The surface this nanobody covered was made mostly of β-strands, mixed aromatic and aliphatic side chains with arginines, and ran out to the end of the chain. It belonged to a Thermomicrobium protein annotated as containing a methylamine/aralkylamine dehydrogenase light chain C-terminal domain. Every structure and outcome here was computed, and none was measured in an experiment.

Target sequence: MTRLTRRTTLLGTISALATALINLLVPPLASAQLGCSDWRFCGHCGCRCTCRGGGDSTCPSGSSPGGAWYVCCRDTQGRFWLVRYRDCCRPRQPGETSCPSPLSDCPSSCACRNGCPQPHWCPTGYCAICTQTQIWATC

Starting nanobody: QVQLVETGGGLVQPGGSLRLSCTASGFTISGRPATWYRQAPGKQRELVAVIDASGSESNYTDSVRGRFTISRDNTKNMVYLQMNSLKPEDTAVYYCNVAYNQSWGQGTQVTVSS

Folding the sequences together gives this model.
């Protein structure tokens, strides 16, 4: 399994979201109903953004997209999907010398510990608050 | 018929450049992220580069970062890989794919040798 590793571009624009077409090609389960043991989260390490006021492709208010990592996940039919996981990053608060774990106060349905310890790719001065999940390609 | 066709491979000396093209037919790539992979003899297929649906964000495996550039032209239904400063280690068959497509093209051979 090949992993893409990159340092986060701190000023990047929010990437375009996966379209409804994703749901037509992959078994149609709403992502809000999926727990972290679902195959789509096979490399997800962190709190899903759906539990933090964002979504699988949108960051919560007050945060911006950071770095991403990619994992080849196997679905229940044996097909392989390249899944992108991407941190949403908030500025550190005054006096904050280290970032809290993104898993702190994360609901258990969103607290994914698959494929840890993945690097969390927020820029200096920012903390990861949650991680997005998007299907990117076949692998 | 749904199809991906990779072209632009060839034999090149170390330090040279090649531009790979991926042409999709039978479906549109608009709205779909795209990916380049490569497979060297006796090795597993590995991820090389990814690009989002609009072309605004891309990422690369560490061994090609700074040398390769992925790009797309949604109006021509094409994805590209510009490969600069080629090394013998880049020798492989290169394949493209896009989100939700389960078929592979035949790939295009890139050979870097002196």
């Amino acid at each position: 399994m090949t992993r893409l590793t990159r340092r986060t571009t701190l000023l990047g624009t929010i990437s375009a979201l996966a379209t409804a077409l994703i749901n037509l090609l992959v078994p149609p389960l709403a992502s809000a109903q999926l727990g972290c043991s679902d195959w789509r989260f096979c490399g997800h390490c962190g709190c899903r953004c759906t539990c933090r006021g964002g979504g699988d492709s949108t960051c919560p208010s007050g945060s911006s997209p950071g770095g991403a990592w990619y994992v080849c996940c196997r679905d229940t039919q044996g097909r392989f999907w390249l899944v992108r996981y991407r941190d949403c990053c908030r500025p550190r608060q005054p006096g904050e010398t280290s970032c809290p774990s993104p898993l702190s106060d994360c609901p258990s349905s969103c607290a994914c510990r698959n494929g840890c310890p993945q690097p969390h790719w927020c820029p200096t001065g920012y903390c990861a608050i949650c991680t997005q999940t998007q299907i990117w390609a076949t692998c | 018929q749904v199809q991906l066709v990779e072209t632009g491979g060839g034999l090149v000396q170390p330090g040279g450049s090649l531009r790979l093209s991926c042409t999709a037919s039978g479906f549109t790539i608009s709205g779909r992220p795209a990916t380049w992979y490569r497979q060297a003899p006796g090795k597993q297929r590995e991820l090389v580069a990814v690009i989002d649906a609009s072309g605004s964000e891309s990422n690369y495996t560490d061994s090609v970062r700074g040398r390769f550039t992925i790009s797309r032209d949604n109006t021509k239904n094409m994805v590209y890989l510009q490969m600069n400063s080629l090394k013998p280690e880049d020798t492989a068959v290169y394949y493209c794919n896009v989100a939700y497509n389960q078929s592979w093209g035949q790939g295009t051979q890139v050979t870097v040798s002196s």

Residues are numbered sequentially along each chain, without an antibody numbering scheme. Every swap was made in the binder, on the best design so far.

The first trial was T35->V in CDR1, where the threonine only grazed target L82 and A137. The binder bearing this swap was predicted to stick to the target far better, and it became the best design so far. The pose shifted, the valine packed on A137, and the backbones of binder A34 and A99 gained hydrogen bonds to target W136. Valine is shaped like threonine but has a methyl in place of the hydroxyl, which probably suited these nonpolar neighbours.

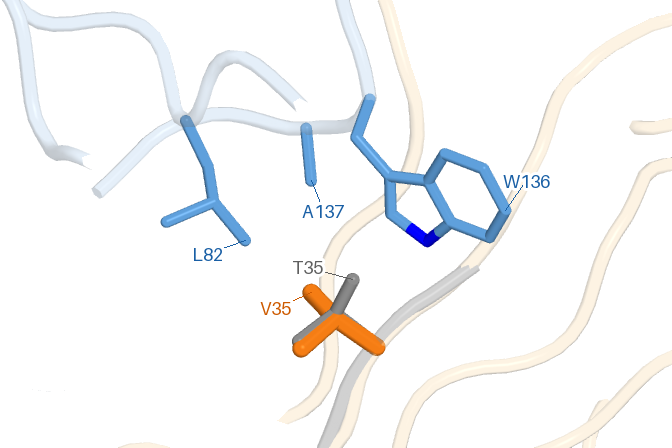
T35->V near target L82, W136 and A137, with the old side chain gray, the new one orange and target residues blue. Each close-up shows one of several predicted models, with close polar atoms joined by dashes; the text counts only contacts that most of the models share.

N101->S changed a CDR3 residue whose backbone hydrogen-bonded to target T138. When it was introduced, predicted binding held about steady, and the swap was not kept. The serine made no lasting contact, but binder N97 gained packing on target A137 and a hydrogen bond to the T138 backbone, while binder V35 reached target W136. These gains may have offset the loss.

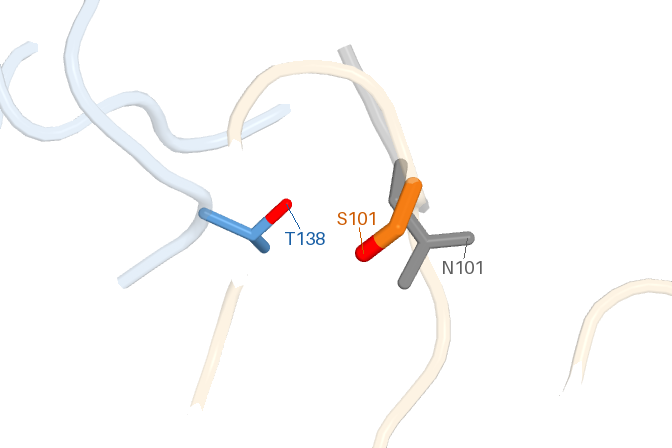
N101->S near target T138.

D52->Y + Y100->D replaced a CDR2 aspartate lying on target W136 and a CDR3 tyrosine lying on target I135. Following these swaps, the modelled complex was far less stable, and both were dropped. The binder took a different pose, with Y52 on target C139 and D100 in a salt bridge with target R74. The new charge pair evidently did not make up for the old arrangement, though neither swap could be blamed alone.

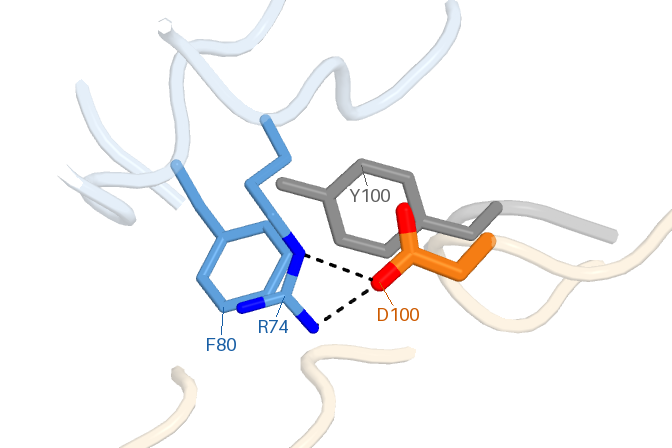
Y100->D with target R74 and F80.

V50->F enlarged a CDR2 residue that packed on target Y70 and W136. Once it was introduced, the predicted interaction weakened sharply, so the valine stayed. The variant had no reliable placement on the target. A phenyl ring was probably too large for the space beside those two aromatic residues.

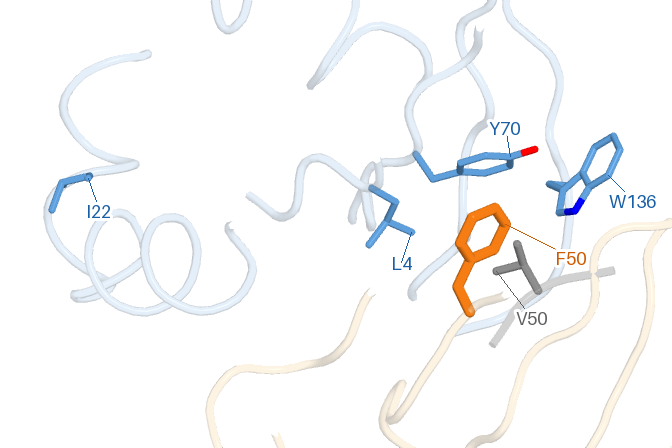
V50->F with target L4, I22, Y70 and W136.

D52->S + A99->V altered the aspartate on target W136 and a CDR3 alanine joined to W136 by a backbone-to-backbone hydrogen bond. The binder bearing both was expected to stick better, and it became the best design so far. S52 still lay on W136, while V99 packed on target W81, W136 and A137. Binder E57 gained contact with W136, and binder N97 with A137 and the T138 backbone, although binder A34, Y100 and N101 lost contacts. Wider nonpolar packing and removal of a charge beside the tryptophan could each have helped.

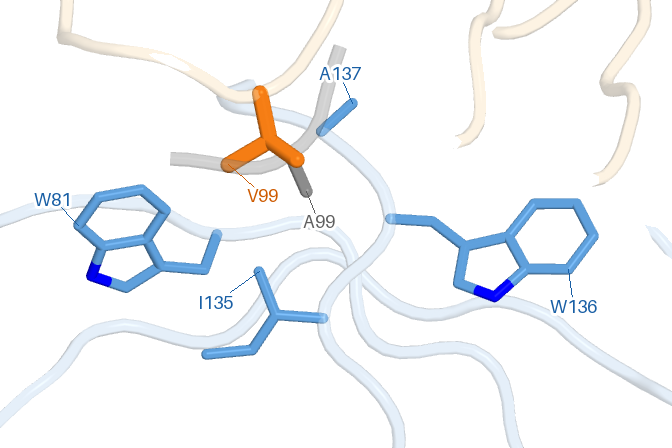
A99->V with target W81, I135, W136 and A137.

V50->M + E57->Q changed two CDR2 residues. The valine packed on target Y70 and W136, and the glutamate lay on W136 and formed salt bridges with target R84 and R86. With the pair introduced, computed binding declined steeply, and neither was kept. No dependable pose emerged. The longer methionine may have crowded its site, and neutral glutamine could not preserve the salt bridges, but the two effects were not separated.

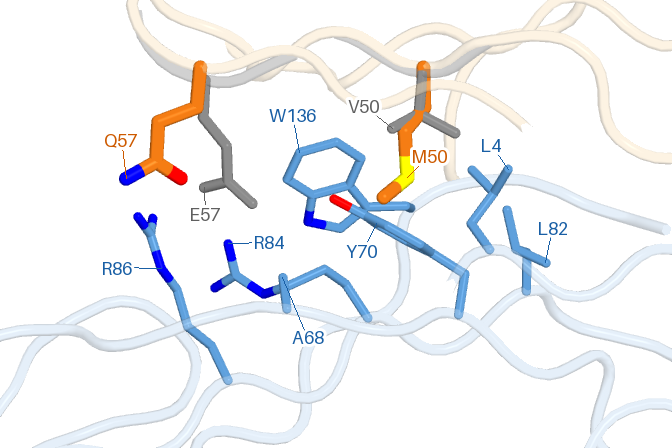
V50->M + E57->Q overlaid on the earlier pose, with target Y70, R84, R86 and W136.

P33->F + N101->L replaced a CDR1 proline resting on target W136 and an asparagine that by then only brushed target T138. Following this change, the complex was predicted to be much less stable, and the pair was discarded. The binder's position became uncertain. Since position 101 had tolerated serine, losing the compact, rigid proline was the likelier cause, though leucine was never tried alone.

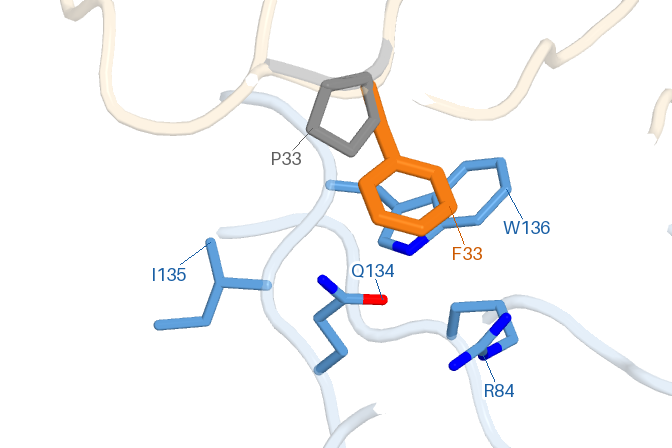
P33->F overlaid on the earlier pose, with target R84, Q134, I135 and W136.

Q102->G removed a CDR3 side chain that packed on target T138. Once it was introduced, the modelled interaction persisted almost unaltered, and the best design so far stayed as it was. The glycine scarcely reached T138, and binder W104 also lost its contact there. Both contacts apparently contributed little.

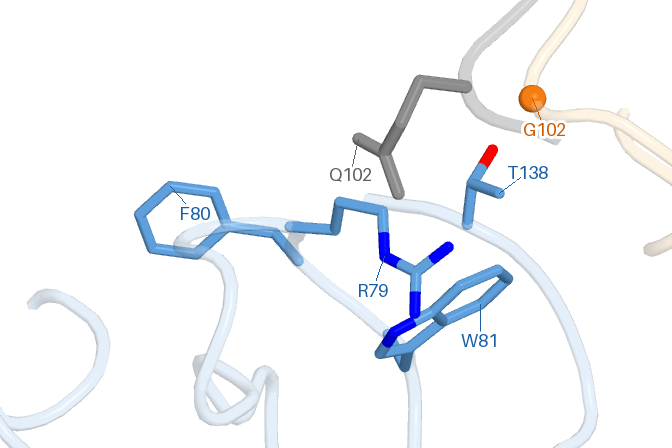
Q102->G with target R79, F80, W81 and T138.

V99->W exchanged the valine that packed on target W81, W136 and A137. The binder bearing it was predicted to stick less well, and the swap was set aside. The tryptophan touched W81 and target I135 but no longer packed on W136 or A137. Its broad ring probably could not settle where the valine had fitted.

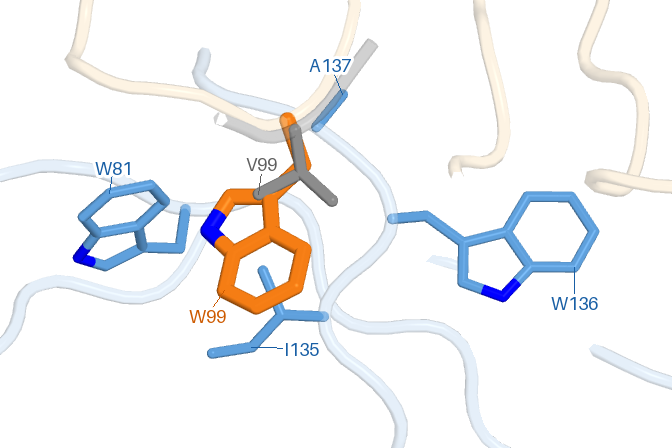
V99->W with target W81, I135, W136 and A137.

A34->V changed a CDR1 alanine in marginal contact with target W136. When it was introduced, predicted binding fell a long way, so the alanine remained. The valine made no stable contact with the target. Binder V35, Y100 and N101 gained contacts, but binder N97 lost its packing on target A137 and its hydrogen bonds to target T138. The extra bulk may have acted indirectly, disturbing how the binder met that strand.

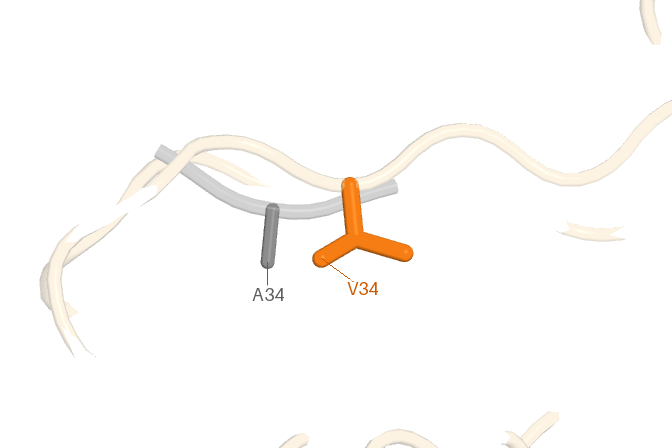
A34->V, with no target residue close enough to be drawn.

S52->Y replaced the serine lying on target W136. Following the swap, the computed complex was far less stable, and the serine was retained. No credible pose was found. Together with the earlier tyrosine variant, this suggested that position 52 had room for serine or aspartate but not for a large ring.

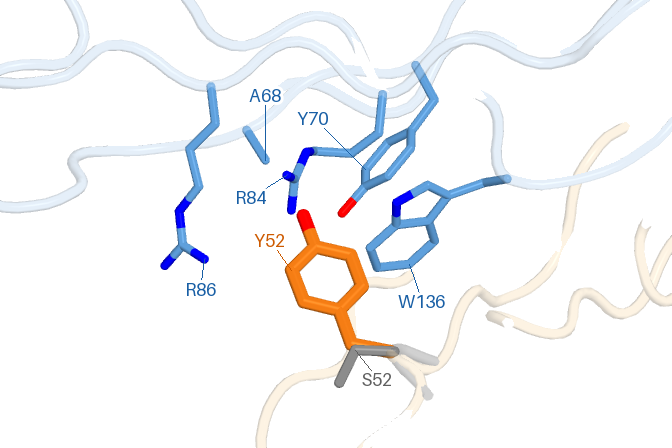
S52->Y overlaid on the earlier pose, with target Y70, R84, R86 and W136.

I51->Y + V99->H altered a CDR2 isoleucine that hardly touched target W136 and the valine on target W81, W136 and A137. Once both were introduced, the predicted interaction weakened greatly, and they were dropped. The binder could not be placed with confidence. Histidine brought a polar ring to a nonpolar site, and tyrosine may have strained the binder itself, since position 51 usually faces a nanobody's core.

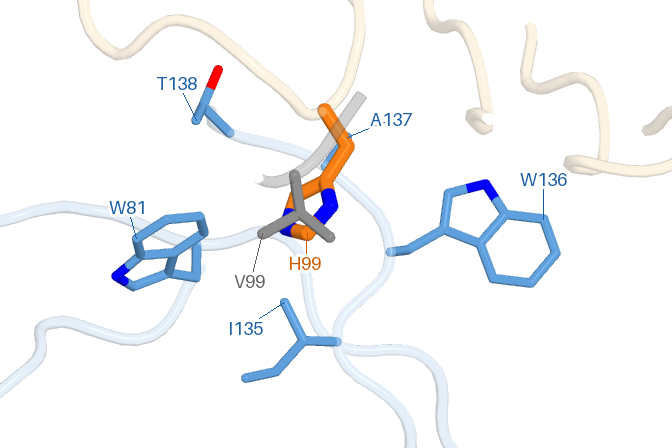
V99->H with target W81, I135, W136, A137 and T138.

V99->I + Q102->G changed that same valine, along with the glutamine on target T138. The binder bearing the pair was expected to stick better, and it became the best design so far. In a shifted pose, the isoleucine kept the valine's three partners and added target I135. The glycine made no persistent contact, binder N97 stopped packing on target A137, and binder W104 left T138. Because Q102->G alone had been about neutral, the gain probably came from isoleucine's extra carbon.

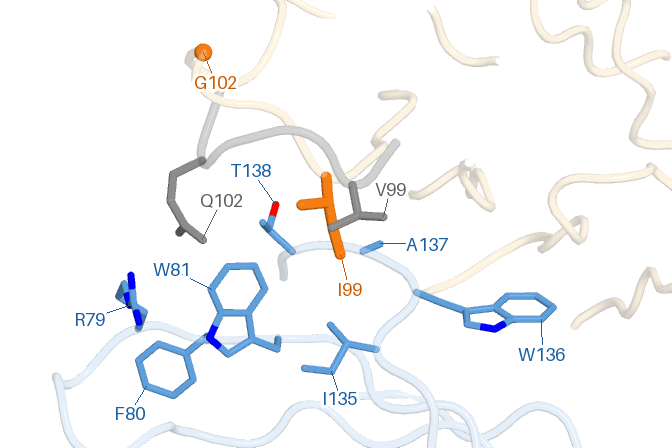
V99->I + Q102->G with target W81, I135, W136, A137 and T138.

V35->G took away the side chain that packed on target A137. When it was introduced, modelled binding declined severely, so the valine stayed. The variant lacked a well-defined pose. Glycine presumably left a gap against A137 and may also have loosened the binder's backbone.

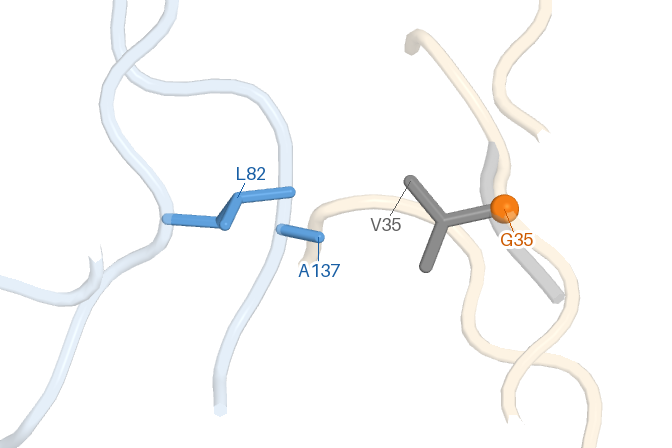
V35->G overlaid on the earlier pose, with target L82 and A137.

I51->S + N97->R replaced the isoleucine at the edge of target W136 and a CDR3 asparagine that packed on target T138 and hydrogen-bonded to its backbone and side chain. Following these swaps, the complex was predicted to be far less stable, and neither was kept. The pose shifted, bringing binder V35 onto target L82, and S51 still only skimmed W136. The arginine kept a hydrogen bond to T138 but lost the backbone bond and the packing. It may have been too long for that close fit, although serine could also have left a hole in the binder's core.

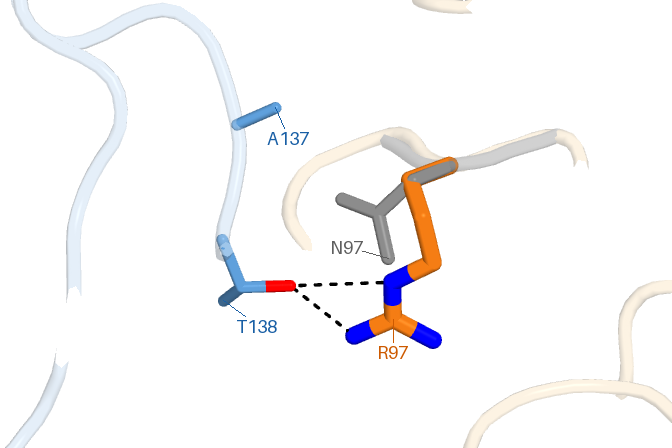
N97->R with target A137 and T138.

V35->K + I51->F changed the valine on target A137 and the isoleucine that grazed target W136. Once they were introduced, the computed interaction weakened markedly, and both were rejected. No trustworthy pose remained. A long, charged lysine was probably ill suited to a small nonpolar site, but the phenylalanine may have shared the blame.

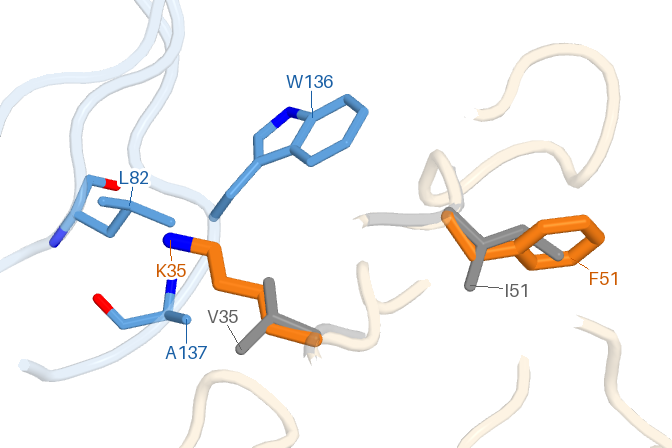
V35->K + I51->F overlaid on the earlier pose, with target L82, W136 and A137.

I99->W replaced the isoleucine spanning target W81, I135, W136 and A137. The binder bearing it was predicted to stick far worse, and the isoleucine was retained. The variant found no convincing position on the target. As before, tryptophan seemed too bulky here.

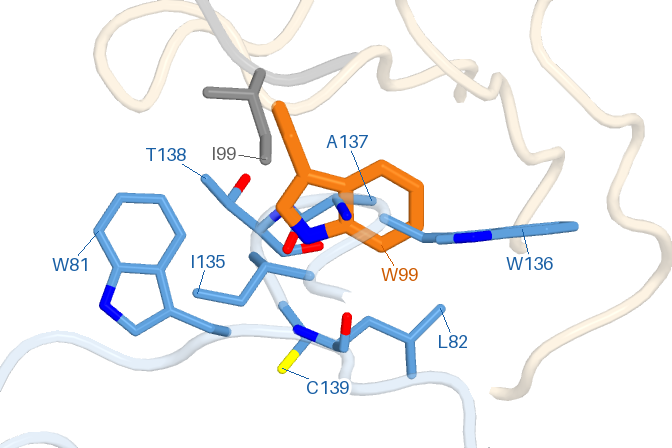
I99->W overlaid on the earlier pose, with target W81, I135, W136 and A137.

I51->V shortened the isoleucine that lightly touched target W136. When it was introduced, predicted binding held roughly steady, and the swap was not adopted. The pose shifted, but the valine's contact with W136 was just as slight. A similar branched side chain apparently served equally well.

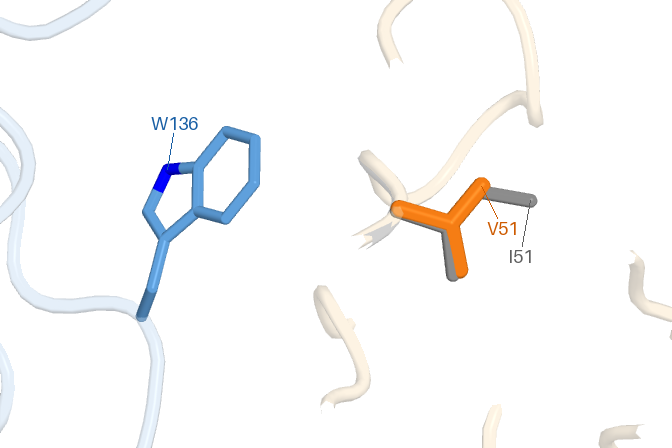
I51->V near target W136.

The best design overall carried T35->V + D52->S + A99->I + Q102->G. It was predicted to bind far better than the starting nanobody, with a confidently modelled interface.

Final nanobody: QVQLVETGGGLVQPGGSLRLSCTASGFTISGRPAVWYRQAPGKQRELVAVISASGSESNYTDSVRGRFTISRDNTKNMVYLQMNSLKPEDTAVYYCNVIYNGSWGQGTQVTVSS

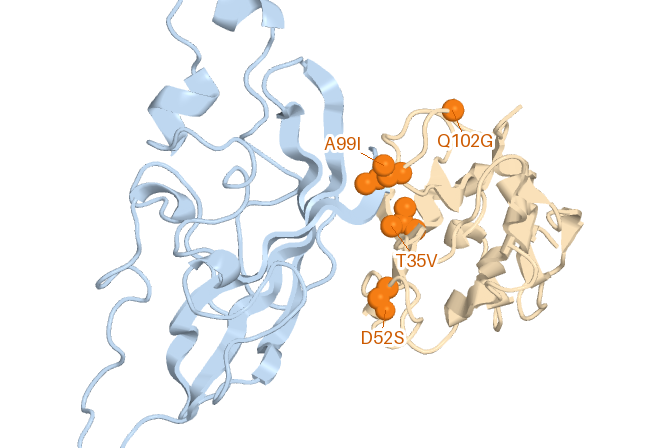
The whole final complex, with the target pale blue, the binder pale orange and the side chains that differ from the start as orange spheres.

The predictions favored compact side chains fitted closely along the target's last strand, I135 to T138. Target W136 was the hub, touched by binder P33, V50, S52, E57 and I99. Binder position 35 did best with valine against target A137, and position 99 with isoleucine, which also reached target W81 and I135. Small residues suited binder positions 34 and 52, and valine suited position 50, against target L4, Y70 and W136.

Polar contacts flanked this packing. Binder N97 and Y37 hydrogen-bonded to target T138, and binder E57 paired with target R84 and R86. The models supported keeping N97 and E57, though each was changed only alongside another swap. Binder L47 and N59 covered target L4 and Y70, and binder Y37 and W104 covered target C139, but none of these four was varied. Binder positions 101 and 102 tolerated smaller residues, and position 51 accepted valine.

The predictions argued most clearly against large rings at binder positions 50, 52 and 99, extra bulk at 34, and loss of the side chain at 35. Less certainly, because the swaps came in pairs, they also disfavored rings at 33 and 51 and long, charged residues at 35 and 97.